Scientist: The target is the PrcB C-terminal domain-containing protein from Tamilnaduibacter salinus: MIRIRWFAGLLASAALTGCAAIGSSGPVVTASLSSSHCGFTAEGLTLVSSESDWQQLQQDRVGALPPWPARDDRSMLVISMGERPTGGYSIEMRDARIRDELLVIDVLVERPGDGMVSQALTTPCAILNVPSEGWDEVVVKDKTDNLFYQKL

The starting nanobody, numbered sequentially, is: QVQLVESGGGLVQAGGSLRLACIASGRTSSTDIMAWFRQAPGKEREFVAAIVLRYGIPYYGESVKGRFTISRDNAKNTVYLQMNRLKPEDTAVYFCAAAESGYVSRSQPPNPDFWGQGTQVTVSS

The two are predicted to dock like this:
Amino acid sequence: MIRIRWFAGLLASAALTGCAAIGSSGPVVTASLSSSHCGFTAEGLTLVSSESDWQQLQQDRVGALPPWPARDDRSMLVISMGERPTGGYSIEMRDARIRDELLVIDVLVERPGDGMVSQALTTPCAILNVPSEGWDEVVVKDKTDNLFYQKL
Amino acid sequence: QVQLVESGGGLVQAGGSLRLACIASGRTSSTDIMAWFRQAPGKEREFVAAIVLRYGIPYYGESVKGRFTISRDNAKNTVYLQMNRLKPEDTAVYFCAAAESGYVSRSQPPNPDFWGQGTQVTVSS
């Protein structure tokens, strides 16, 4: 199982000095992709803070990742459900906010019901365009169901 | 260098309730997560619940979800486990635990660095 993690101990974001204020005219966090075939087989969160690391992730998978953000104050956050035995799983961002250096992400998770689903392996994920600074902890939840917490 | 002391265990009839407390002392400022685990005789230790101390965000093992509630009082360095609708299969030694590592999910319990001595909970039928 291949899992790429940028944990708090590996974050180079401490080298970012003189950061611009977060909170442009648009949303602070935007969704870049929601797909059933992201190629992340481990469940969890992956923060990617550089374009070179993003390009390296692309080399190891068949599905196209979204392009690296054009702004230089952005990072990519991958929220992976891990490898699933069937179709019918999805995860999509509904909302996100930063408060007191905590990134709170509300998602909608779908799981197979009684209906027909594909019997092929899937790798569902959501990929978010996030600020590089202003947060070092993240919570992902679906309504009141807390899915992930990580201090980065 | 973190000490954890559990209290509140005991004997209770099925359907009853107990409230466990765990008081943390020592160098608690680096602890992100406190948790409860339990171990029944002859079984492996099982994750029960965890709480992210700074935000009060709880996570539960599947066997206790909806029946148990974890909470914290950071001013007292105390975490509580309210156990309702207890069943005989909840009989175990309950251990308080603390983790400096800041990760927990529905499928992955925290990896504790410190453990309490445990408190016995016995649920009679």

Colleague: Every structure and effect on binding here is computed, not measured.

Scientist: How does the D32Y+S105K mutant stack up against the starting design?

Colleague: It is predicted to fall far behind. Originally, D32 in CDR1 forms a salt bridge with the target's K151, and S105 in CDR3 rests against its F148. Tyrosine removes that charge and lysine adds bulk, but with no reliable pose for the mutant, either explanation is tentative.

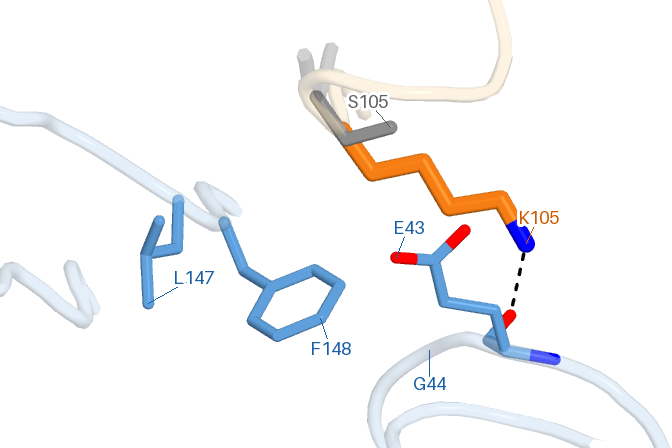
S105K near target E43 and F148, with the old side chain gray, the new one orange and target residues blue. Dashes in these pictures mark polar contacts in a single prediction; a bond that most other predictions lack is treated as absent in the text.

Scientist: Is G102D+Y103H, in CDR3, likely to gain or lose affinity?

Colleague: It is expected to lose affinity. D102 keeps glycine's backbone hydrogen bond to target K151 and adds packing there. However, H103 only grazes target Q150, which tyrosine packs against, and the binder's R106 stops packing on target L147. Those losses may outweigh the gain.

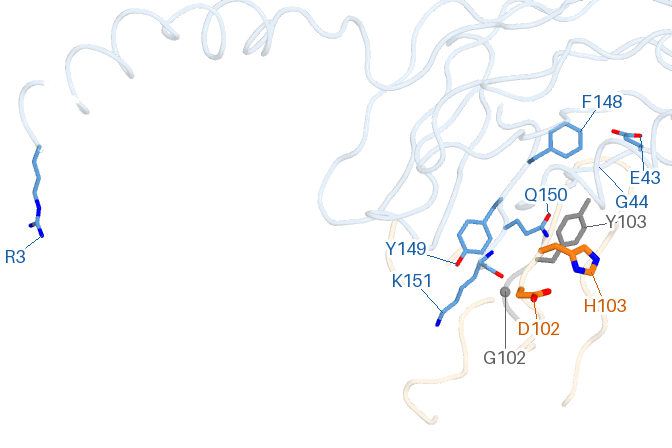
G102D and Y103H beside target Y149, Q150 and K151.

Scientist: What does Y103L alone do to the bound state?

Colleague: The prediction is a destabilised complex. Leucine reaches target L45 and F148 as well as Q150, but the binder loses G102's backbone bond to target K151 and R106's packing on target L147. Tyrosine may help position the surrounding loop.

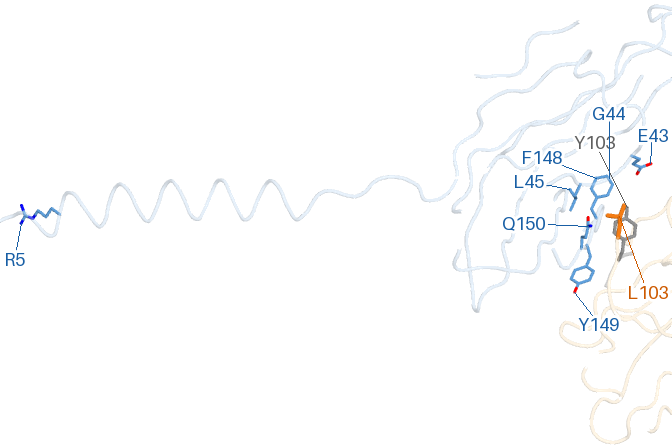
Y103L among target L45, F148 and Q150.

Scientist: What is the binding consequence of Y59S+S105L?

Colleague: Greatly reduced binding is predicted, with no dependable pose. Y59 in CDR2 lies along target N146 to Y149 and hydrogen-bonds to the backbone of F148 and Y149. Serine could hardly cover that stretch, though leucine might also crowd the target's F148.

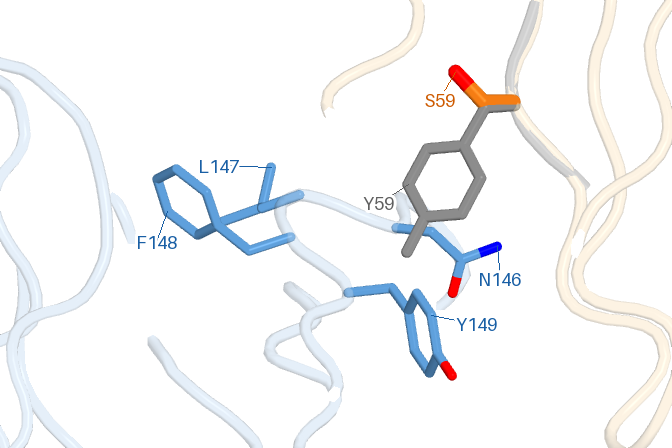
Y59S, overlaid on the earlier design's pose, beside target N146 to Y149.

Scientist: How does R54Y+Y55F+Y103L compare with the working design, still our starting sequence?

Colleague: It comes out behind in the prediction. In CDR2, R54's salt bridge and Y55's hydrogen bond to target E137 both disappear, although F55 still packs on target L102 and E137. L103 touches target Q150, but G102's backbone bond is lost again. Since Y103L is unfavorable alone, the cost of the CDR2 replacements is unclear.

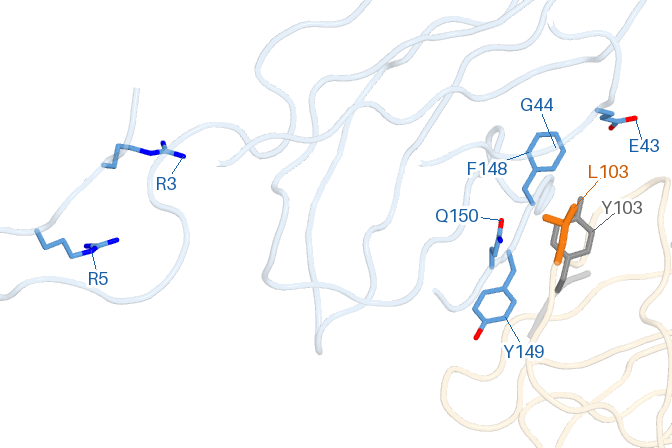
Y103L near target F148, Y149 and Q150.

Scientist: Would R54F+I57L+Y59S gain or lose affinity?

Colleague: A large loss is expected. The replacements remove the charge facing target E137, reshape the side chain against target V139 and N146, and delete Y59's ring. No convincing pose emerges, so their effects cannot be separated.

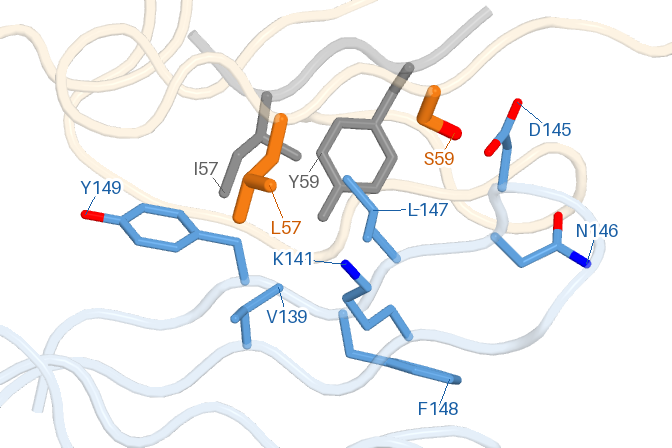
Y59S and I57L near target V139 and N146 to Y149.

Scientist: How would you characterise the impact of R54N+I57L on the bound state?

Colleague: It is destabilised in the model. Neutral N54 scarcely reaches target E137, and L57 keeps target V139 but leaves N146. The binder's Y59 also loses its backbone bonds to the target and its packing on F148, suggesting that the disturbance spreads along CDR2.

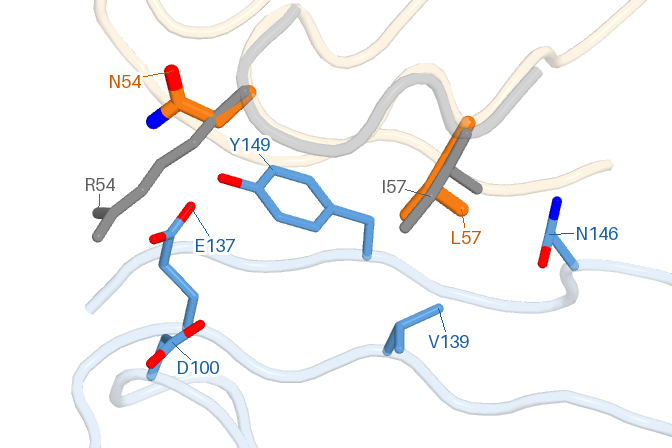
I57L and R54N near target E137, V139 and N146.

Scientist: And what does D32T+R106S mean for binding?

Colleague: Enhanced binding is predicted, so this becomes the working design. T32 trades the salt bridge with target K151 for packing on Y149. S106 in CDR3 gives up arginine's salt bridge to target D145 and backbone bond to L147, but escapes the like charge of target R111. The binder's Y103 gains a hydrogen bond to target E43, while its K65 loses the bridge to D145. Relieved repulsion is plausible, but neither replacement is isolated.

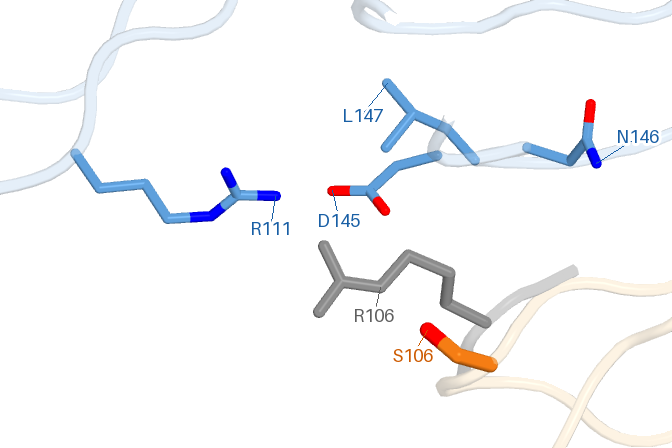
R106S near target R111, D145 and L147.

Scientist: Where does V104T+S105T+S107I stand against that design?

Colleague: Far behind, by prediction. T104 retains the backbone bond and packing with target Y149, and T105 packs on target L147 and F148. However, S105, S107 and the unchanged Y103 all lose their hydrogen bonds to target E43. That carboxylate may be left short of polar partners, with greasy I107 against it.

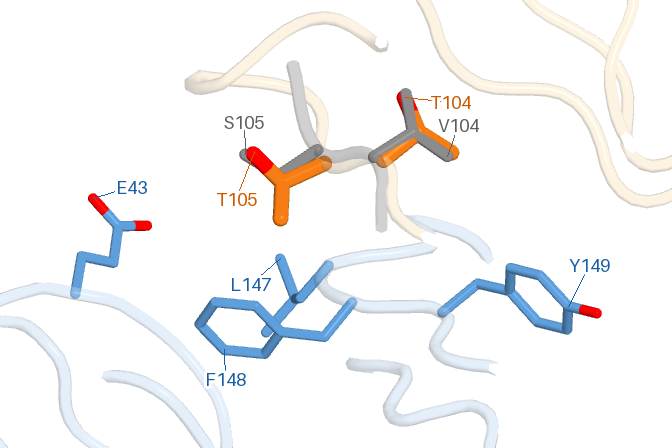
S105T and V104T near target E43, F148 and Y149.

Scientist: Is Y55R likely to raise or lower affinity?

Colleague: It is expected to raise it, and is carried forward. Arginine preserves tyrosine's packing on target L102 and E137, forms a salt bridge with E137 and hydrogen-bonds to the target's D100 backbone. The binder's R54 also gains a bridge to target D136. A long, positive side chain seems well suited to this acidic patch.

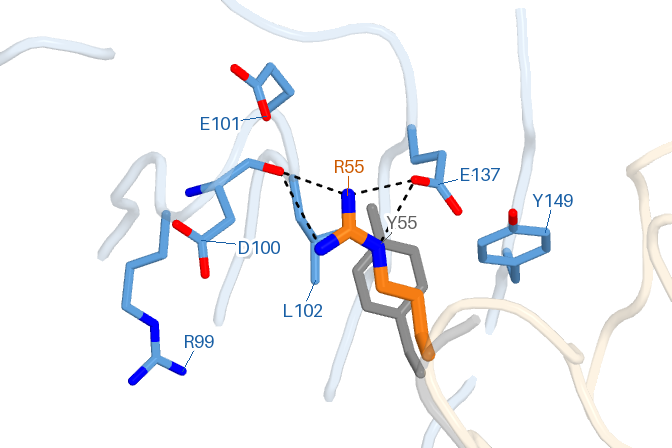
Y55R among target D100, L102 and E137.

Scientist: How does R54K+Y59S+G102H affect the bound state?

Colleague: The modelled complex is less stable. K54 keeps the bridge to target E137, loses those to E101 and D136, and sits near the target's positive K151. S59 only brushes target N146, giving up the packing on Y149. H102 keeps the backbone bond to target K151 but loses the one to Q150. Any of these could contribute.

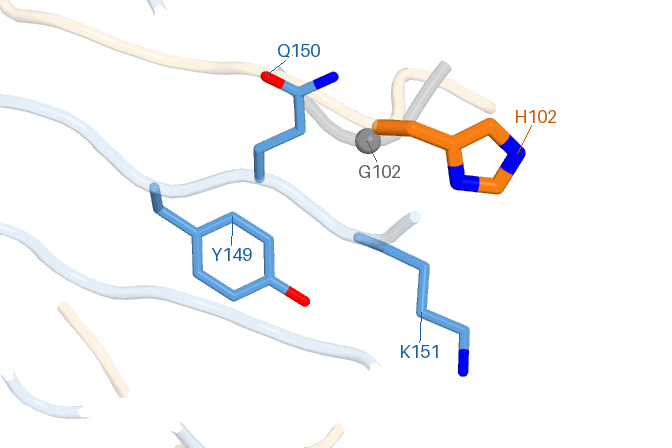
G102H beside target Y149, Q150 and K151.

Scientist: What happens to binding with I33V+Y103S?

Colleague: It is predicted to drop sharply. Shortening I33 in CDR1 removes its contact with target Y149, while serine cannot reproduce Y103's packing on target G44 and Q150. Both smaller side chains probably leave gaps.

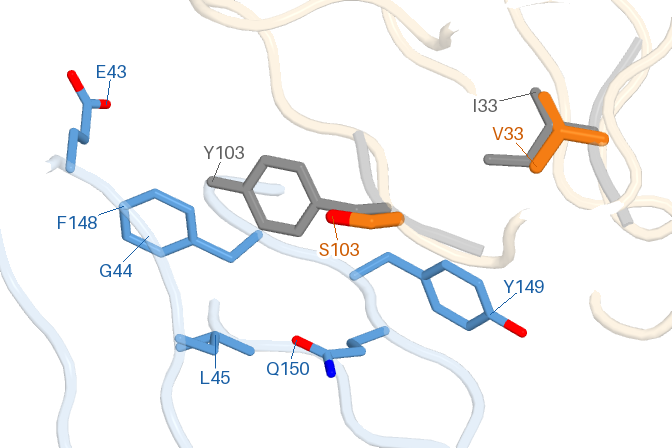
Y103S and I33V near target G44, Y149 and Q150.

Scientist: How does R55P measure up to the working design?

Colleague: It trails by a wide predicted margin. Proline still touches target L102, but loses the E137 salt bridge and the D100 backbone bond, and the binder's R54 lets go of target D136. Proline may also constrain the loop unfavorably.

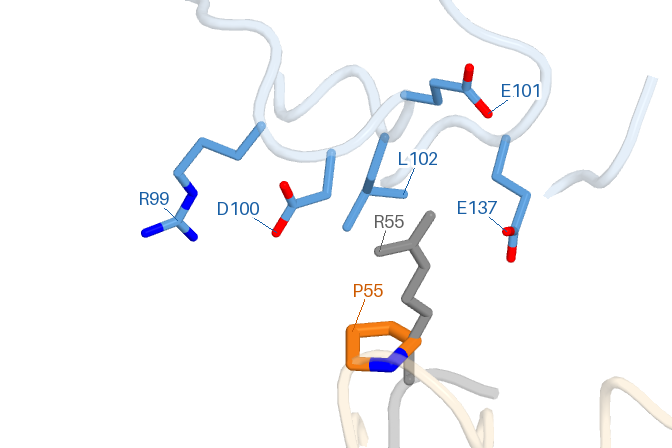
R55P near target D100, L102 and E137.

Scientist: Should T32D+V104I+Q108G gain or lose affinity?

Colleague: A gain is expected, making this the working design. Restoring D32 recovers the salt bridge to target K151. I104 keeps valine's backbone bond and packing with target Y149, perhaps filling the space better, while G108 in CDR3 drops only a glancing contact with target E43. The binder's P58 and Y59 gain hydrogen bonds to target N146 and F148, though R54's bridge to D136 goes. No single replacement can take the credit.

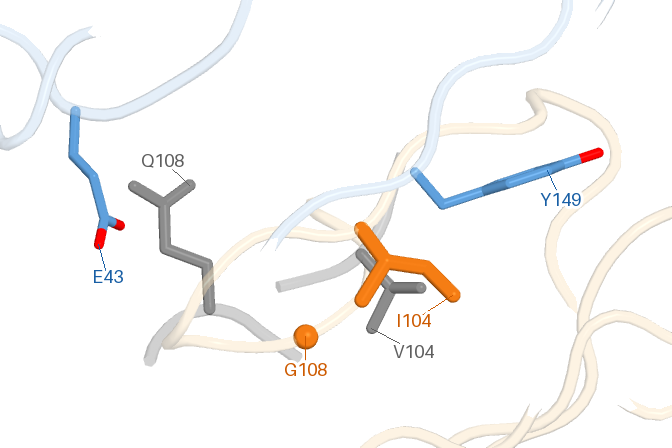
V104I and Q108G near target Y149 and E43.

Scientist: What is the effect of I33F+V52L+R55K on the bound state?

Colleague: It is strongly destabilised in the prediction. F33 and CDR2's L52 still pack on target Y149, but the binder's Y59 no longer does, which suggests crowding. K55 keeps the salt bridge to target E137 but loses the D100 backbone bond.

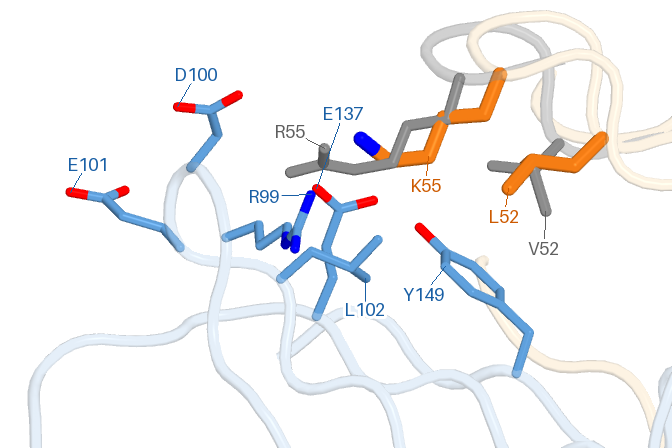
R55K and V52L near target D100, E137 and Y149.

Scientist: Which design is best overall?

Colleague: The one carrying Y55R+V104I+R106S+Q108G, with a confidently modelled interface and much better predicted binding than the start: QVQLVESGGGLVQAGGSLRLACIASGRTSSTDIMAWFRQAPGKEREFVAAIVLRRGIPYYGESVKGRFTISRDNAKNTVYLQMNRLKPEDTAVYFCAAAESGYISSSGPPNPDFWGQGTQVTVSS

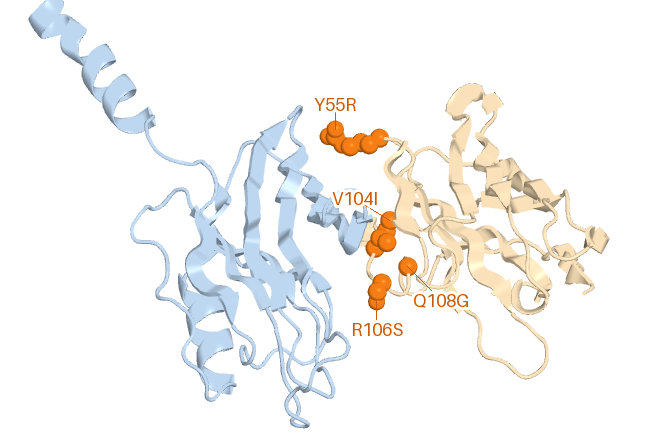
The final complex, with the target pale blue, the binder pale orange and side chains that differ from the start as orange spheres.

Scientist: So what does this target want from a binder?

Colleague: The predictions favor close cover of the target's N146 to K151 strand. Binder G102 and I104 pair with its backbone, Y59 and Y103 lay aromatic rings along it, and I33, V52 and I104 surround target Y149 with moderately sized hydrophobic side chains.

They also favor matching charges: binder R54 and R55 at the acidic patch around target E137, D32 opposite target K151, and K65 opposite target D145. Small serines at binder positions 105 to 107 suit the region around target E43 and F148.

The clearest things to avoid are proline at binder position 55 and leucine at 103. Evidence from combined replacements also argues against shrinking Y59, resizing I33, enlarging S105, replacing R54 or placing a positive charge near target R111.